Engineer: The site on our target, a plasmid stabilization system family protein from the Rhizobium/Agrobacterium group, mixes greasy and aromatic side chains with charged ones. How does a minibinder cover the former without stranding the latter?

The target is: MTRPLIIHPDAAGELNDLYDYIAERSGSDRAWSYVSAVKSFLADLCAYPERGSLRSGAVDGLRIIGFRRRLSIAFVAREGDVLVLGFFYAGRNIDAALLDQRANPTEGP

The starting binder is: SIAEERRAFFRFELASFVELQQVAKSKKLSPEEKLKAIKKIKKAVKDYRANLPYPKVPKEAKPLYDSLIAAIDRYLKEVRAAIKAAQ

A model of the two together, with the target as the first chain:
Amino acid sequence: MTRPLIIHPDAAGELNDLYDYIAERSGSDRAWSYVSAVKSFLADLCAYPERGSLRSGAVDGLRIIGFRRRLSIAFVAREGDVLVLGFFYAGRNIDAALLDQRANPTEGP
Amino acid sequence: SIAEERRAFFRFELASFVELQQVAKSKKLSPEEKLKAIKKIKKAVKDYRANLPYPKVPKEAKPLYDSLIAAIDRYLKEVRAAIKAAQ
Repeated sequence: MTRPLIIHPDAAGELNDLYDYIAERSGSDRAWSYVSAVKSFLADLCAYPERGSLRSGAVDGLRIIGFRRRLSIAFVAREGDVLVLGFFYAGRNIDAALLDQRANPTEGP
Repeated sequence: SIAEERRAFFRFELASFVELQQVAKSKKLSPEEKLKAIKKIKKAVKDYRANLPYPKVPKEAKPLYDSLIAAIDRYLKEVRAAIKAAQ
């Protein structure tokens, strides 16, 4: 049974930004093809979510998986779903504090 | 242009998916309110896709497109069951 996909709204924004980044640098056809492949990969991830590198830290169960060398996808395989927390492209550092906030949306003081 | 419409389609599909999740997981909406909202999302998705000026969803994206409709229908089933259980 495939767990449903949940995408954090800010991660969805990052995927929109990735579309625009690729379109500007490599053309709209490449951007379309790339993000379509990312969406297909996310569907596959939900079927077999115990992949990637498990990361210790503030986010319990955080996993990082690479896509085509340039994209890192941060996610958590939960009992009832797969939660995508972030997309990090072209060598952007994986921001643990950002991912913690997205996984645990607690208002600071 | 085709480029502009593909970009708009991608953004629409993703926004619809995020909205579906927010409605389904809402602690503020009653099951009846969820049902109404999810039906609106389904209609908007079907209407948008029916009015595309280009060939339908590319083969690479078809599994995710079908997954959005499947997710919508799954949440509709769950919400309808919750309404019936409360009667």

Analyst: Mainly with its first helix, which lies across the target's helices and a strand, with a little contact from its third. All structures and outcomes here are computed predictions, untested by experiment.

Engineer: What happens when the binder takes Arg7Ser and Arg11Gln?

Analyst: Predicted affinity is far lower, and no reliable pose emerges. Both arginines form salt bridges with target Asp20 in the starting design, so removing their charge plausibly costs an anchor.

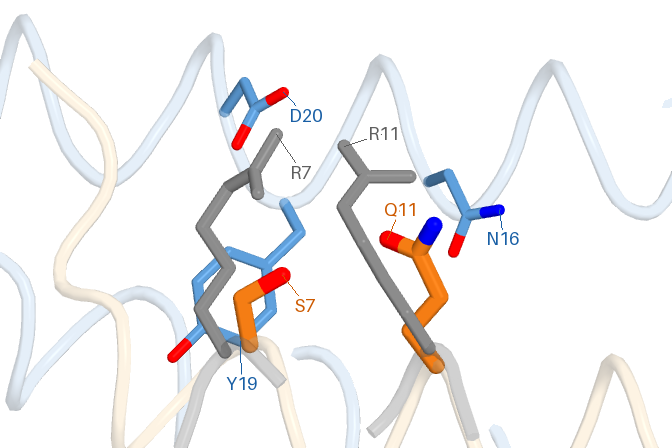
Arg7Ser and Arg11Gln, overlaid on the earlier pose near target Asn16, Tyr19 and Asp20, with old side chains gray, new ones orange and target residues blue. These views use one predicted model apiece and draw its polar contacts as dashes; the text goes by what most predictions agree on, which may be fewer bonds.

Engineer: And the starting design with Arg7Gln, Phe17Tyr and Glu60Ile?

Analyst: The predicted effect is strongly negative. Binder Gln7 still lies against target Tyr19, but offers Asp20 only a hydrogen bond. Binder Tyr17 keeps target Leu5 and loses Ile7, while binder Arg11 releases target Asn16. The new contact of binder Ile60 with target Trp32 apparently cannot compensate.

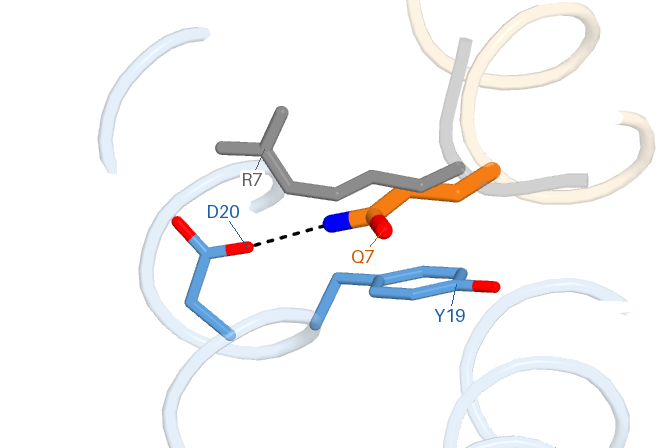
Arg7Gln beside target Tyr19 and Asp20.

Engineer: What about Arg11Ile with Glu60Asn?

Analyst: This pair is predicted to diminish binding sharply. Binder Ile11 only grazes target Asn16, and cannot replace arginine's hydrogen bond there or its salt bridge to Asp20. Binder Glu60 has little contact to lose, so position 11 is the likelier cause.

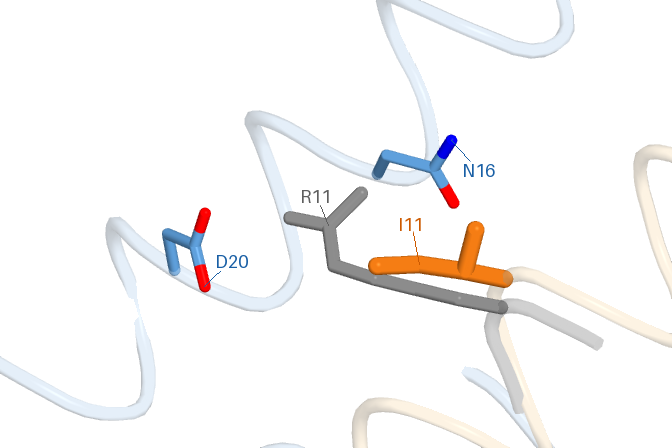
Arg11Ile beside target Asn16 and Asp20.

Engineer: How do Phe10Tyr, Glu60Asp and Arg74His fare?

Analyst: The modelled interaction gets weaker. Binder Tyr10 keeps phenylalanine's partners, target Leu15, Asn16, Tyr19 and Val35, and adds Trp32 and Lys39. Binder Asp60 hydrogen-bonds to target Trp32 and binder His74 meets target Pro4, though binder Arg11 loses its hydrogen bond to target Asn16. These mostly added contacts do not readily explain the decline.

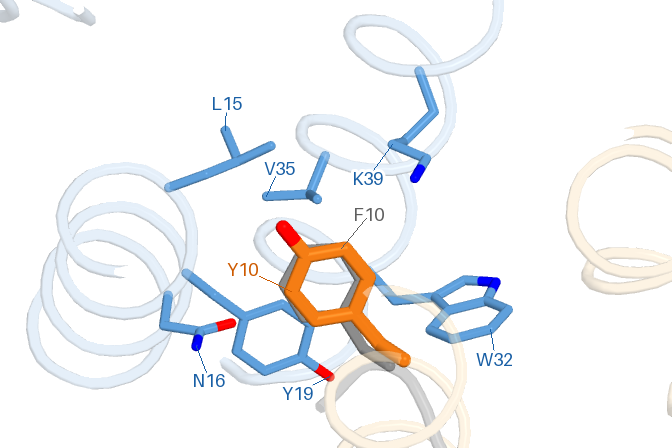
Phe10Tyr among target Leu15, Asn16, Tyr19, Trp32, Val35 and Lys39.

Engineer: Take Arg6Phe and Gln21Tyr.

Analyst: They are predicted to be very harmful, leaving no trustworthy pose. In the starting design, binder Arg6 pairs with target Asp29 and leans on Trp32, while binder Gln21 hydrogen-bonds to the backbone of target Ile7. Phenylalanine cannot form that salt bridge, and tyrosine may fit the strand poorly.

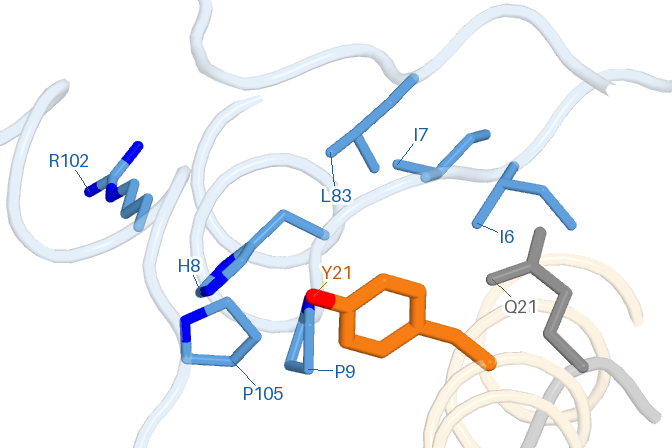
Gln21Tyr near target Ile6, Ile7, His8 and Pro9.

Engineer: Suppose the mutations are Arg6Gln, Phe10Tyr and Gln21Lys.

Analyst: Predicted affinity is much lower, and the binder's placement is uncertain. Its position 6 again lacks a charge for target Asp29, but the accompanying mutations prevent assigning blame.

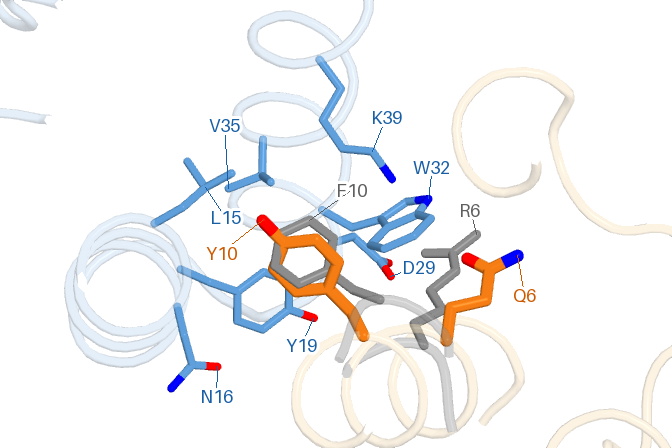
Phe10Tyr and Arg6Gln near target Leu15, Tyr19, Asp29, Trp32 and Val35.

Engineer: What comes of Ala3Thr, Arg7Ala and Gln21Glu?

Analyst: The predicted effect is heavily negative, with no dependable pose. Alanine at binder position 7 is probably too short to cover target Tyr19 and has no charge for Asp20. Glutamate at binder position 21 also lacks glutamine's hydrogen-bond donor.

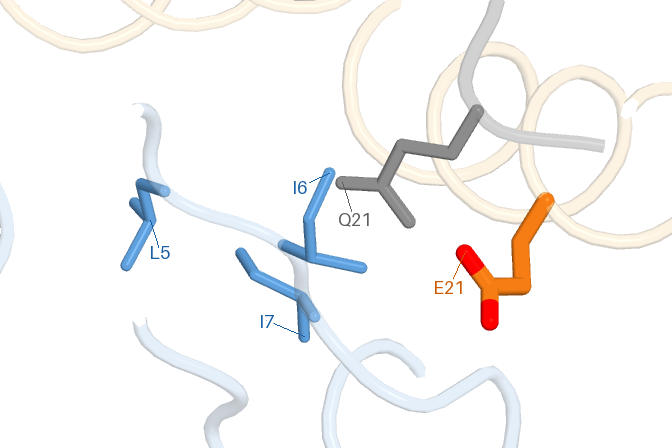
Gln21Glu beside target Leu5, Ile6 and Ile7.

Engineer: How about Ala8Ser, Lys25Leu and Ser67Asp?

Analyst: Together they are predicted to boost binding, and this mutant becomes the running best. Binder Leu25 nestles against target Ile6, which lysine only brushes, and binder Leu64 gains target Trp32. Binder Ser8 and Asp67 make no lasting contact. A hydrophobic partner for target Ile6 is a plausible explanation, though that mutation is not isolated.

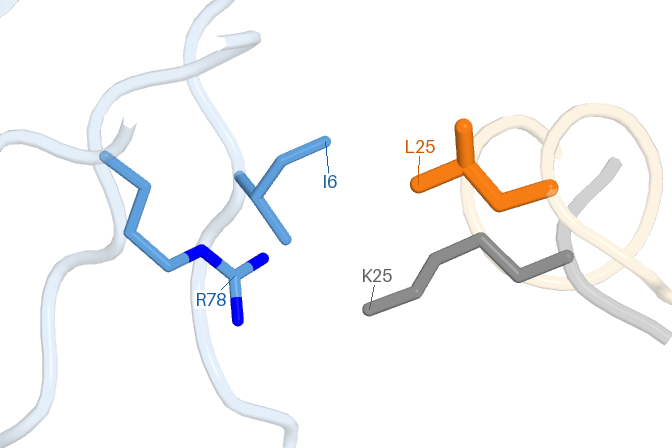
Lys25Leu near target Ile6 and Arg78.

Engineer: Carrying those forward, what do Phe17Met, Gln21Glu and Glu60Ser do?

Analyst: The modelled interaction gets much weaker. Binder Met17 leaves target Leu5 and Ile7, and binder Glu21 loses the backbone hydrogen bond, suggesting a loosened hold on the strand. Binder Ser60 also largely withdraws from target Trp32, although binder Pro58 gains contact there.

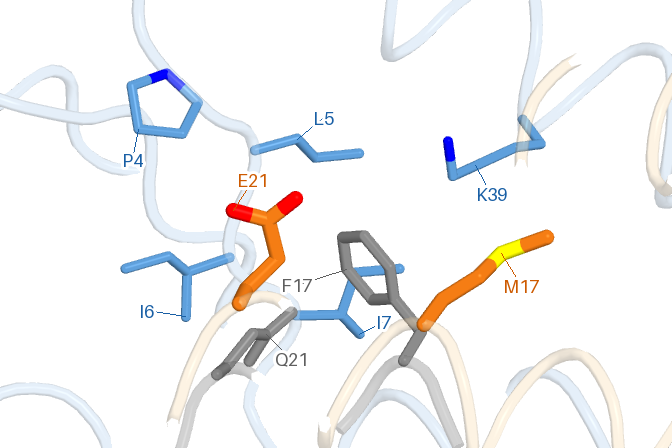
Gln21Glu and Phe17Met near target Leu5, Ile6, Ile7 and Lys39.

Engineer: And Val18Trp, Gln21Trp and Leu64Ser on the running best?

Analyst: That combination is predicted to be severely harmful, and yields no credible pose. The tryptophans may crowd the area around target Ile6 and Pro9, while serine likely gives up binder Leu64's contact with target Trp32 and Lys39.

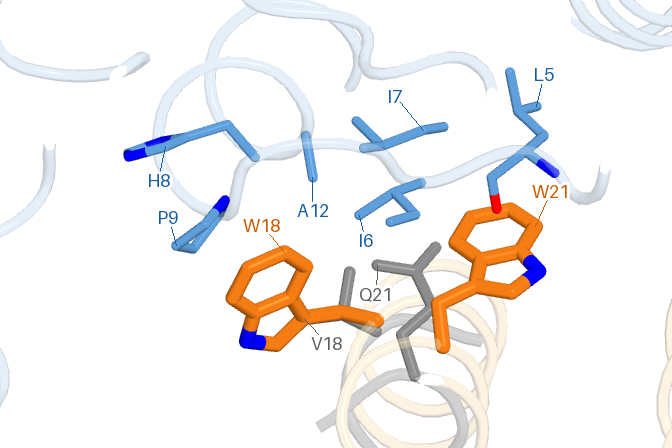
Val18Trp and Gln21Trp near target Ile6, Ile7, Pro9 and Ala12.

Engineer: What of Val18Leu, Gln21Trp and Ala61Glu?

Analyst: Predicted affinity is again far lower. Binder Leu18 keeps target Pro9, and binder Trp21 spreads from target Ile6 to Pro9 without the backbone hydrogen bond. The pose shifts: binder Arg11, Leu14 and Phe17 lose packing against target Asn16, Leu15 and Leu5, respectively, and binder Glu61 leaves target Trp32. Extra bulk may be displacing the helix.

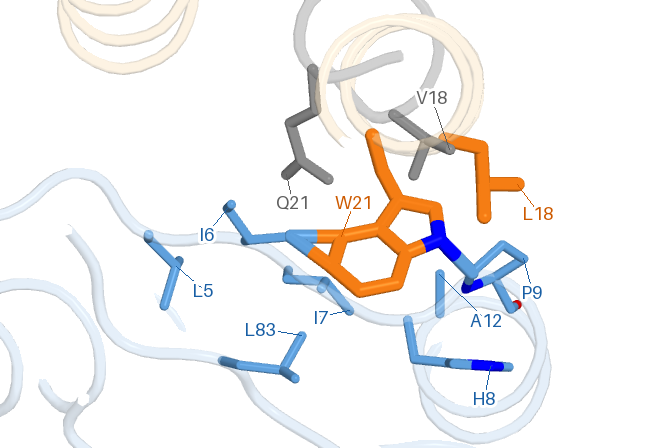
Gln21Trp and Val18Leu near target Ile6, Ile7, His8 and Pro9.

Engineer: Consider Arg11Asn, Gln22Tyr and Leu25Val.

Analyst: These are predicted to diminish binding greatly. Binder Asn11 hydrogen-bonds to target Asn16, but the salt bridge to Asp20 disappears. Binder Val25 retains target Ile6, binder Tyr22 meets target His8 and Pro9, and new hydrogen bonds form elsewhere, so the missing charge is the likeliest cost.

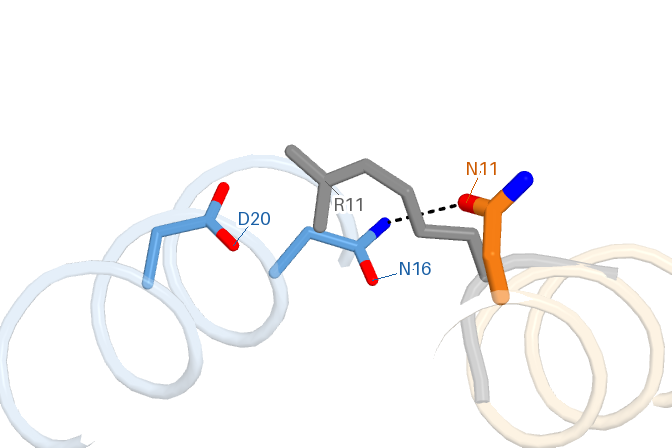
Arg11Asn beside target Asn16 and Asp20.

Engineer: Where do Arg11Leu, Phe17Met and Leu64Ala lead?

Analyst: To a much weaker modelled interaction. Binder Leu11 touches target Asn16 but cannot pair with Asp20, binder Met17 has no stable partner, and binder Ala64 loses target Trp32. Both charge pairing and hydrophobic cover suffer, and either could matter.

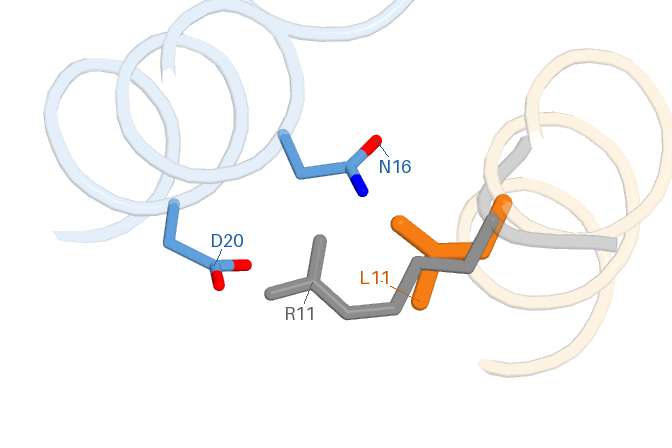
Arg11Leu beside target Asn16 and Asp20.

Engineer: What is the outlook for Phe17Trp, Leu25Arg and Tyr75Leu?

Analyst: The predicted effect is negative, by a wide margin. Binder Trp17 abandons target Leu5 and Ile7, so aromaticity alone seems insufficient. Binder Arg25 keeps target Ile6 and bridges to Asp81, but sits near the target's like-charged Arg78. Binder Leu75 loses only marginal contacts.

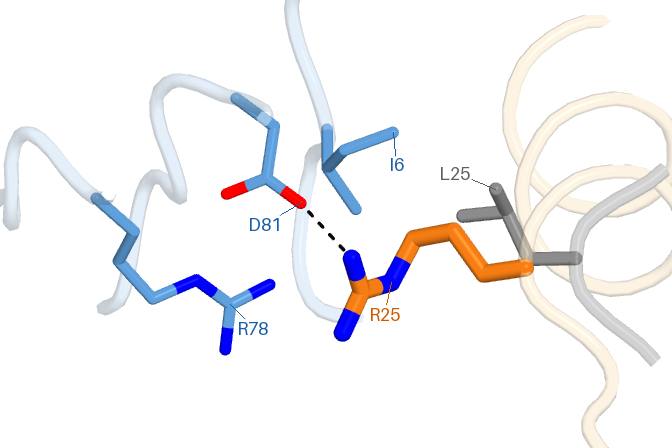
Leu25Arg near target Ile6, Arg78 and Asp81.

Engineer: And Glu78Ile with Ala86Val in the binder?

Analyst: They are predicted to be helpful, giving a new running best. Neither position steadily touches the target, before or after. Yet target Trp32 trades binder Phe9, Ala61 and Leu64 for Leu68, Ala71 and a hydrogen bond from Asp67. The effect looks indirect, perhaps through how the third helix sits.

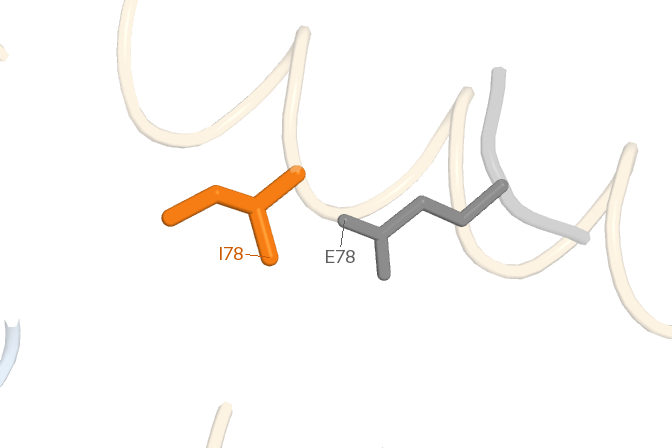
Glu78Ile, with the old binder overlaid on the new pose and no target residue close enough to draw.

Engineer: With those retained, how do Phe10Leu, Glu13Tyr and Phe17Glu compare?

Analyst: Predicted affinity is far lower. Binder Leu10 keeps target Tyr19 and Val35 but loses Leu15. Binder Tyr13 swaps a salt bridge with target Lys39 for a hydrogen bond and packing. Binder Glu17 takes over that bridge, leaving target Leu5 and Ile7, so lost hydrophobic contact probably dominates.

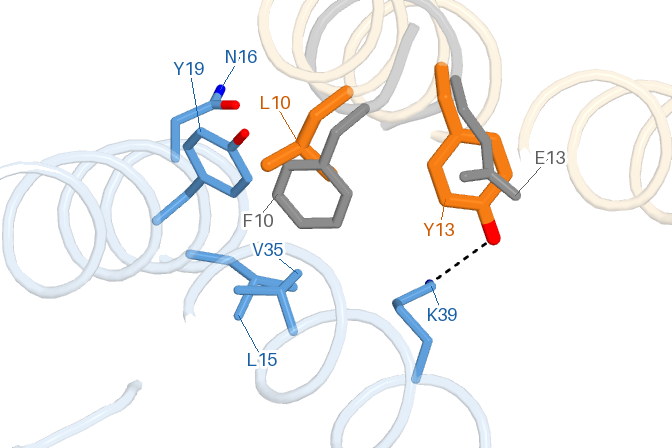
Phe10Leu and Glu13Tyr near target Leu15, Tyr19, Val35 and Lys39.

Engineer: Which design is best overall?

Analyst: The one carrying Ala8Ser, Lys25Leu, Ser67Asp, Glu78Ile and Ala86Val. Its predicted affinity is far higher than the starting design's, and its interface is modelled with confidence.

Its sequence is: SIAEERRSFFRFELASFVELQQVALSKKLSPEEKLKAIKKIKKAVKDYRANLPYPKVPKEAKPLYDDLIAAIDRYLKIVRAAIKAVQ

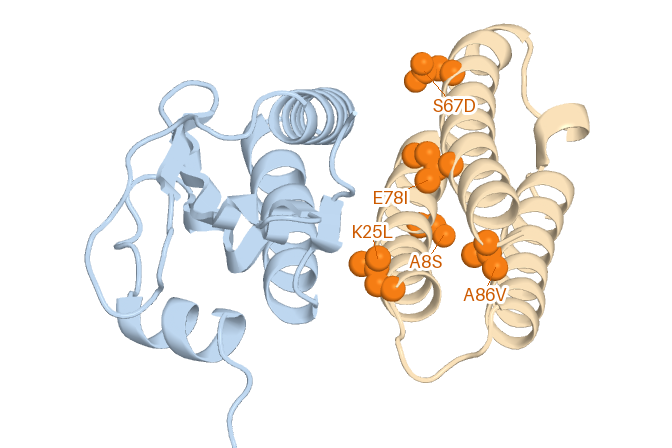
The final complex, with the target pale blue, the binder pale orange and side chains that differ from the start as orange spheres.

Engineer: So what does this target want from a binder?

Analyst: The predictions favor arginines at binder positions 7 and 11 for target Asp20, another at 6 for target Asp29, and glutamate at 13 for target Lys39. Between these charges, they favor binder Phe10 over target Leu15, Tyr19 and Val35, and binder Phe17 against target Leu5 and Ile7. Aliphatic binder residues Leu14, Val18 and Leu25 cover target Leu15, Pro9 and Ile6, respectively, while binder Asp67, Leu68 and Ala71 attend to target Trp32.

Since mutations come in groups, individual preferences remain inferences. Still, the predictions argue against neutralizing those arginines, replacing either phenylalanine, or putting bulk or charge at binder position 21, even though Gln21 is not among the final design's main contacts. Added contacts seem a poor trade when they cost a salt bridge or shift the helix.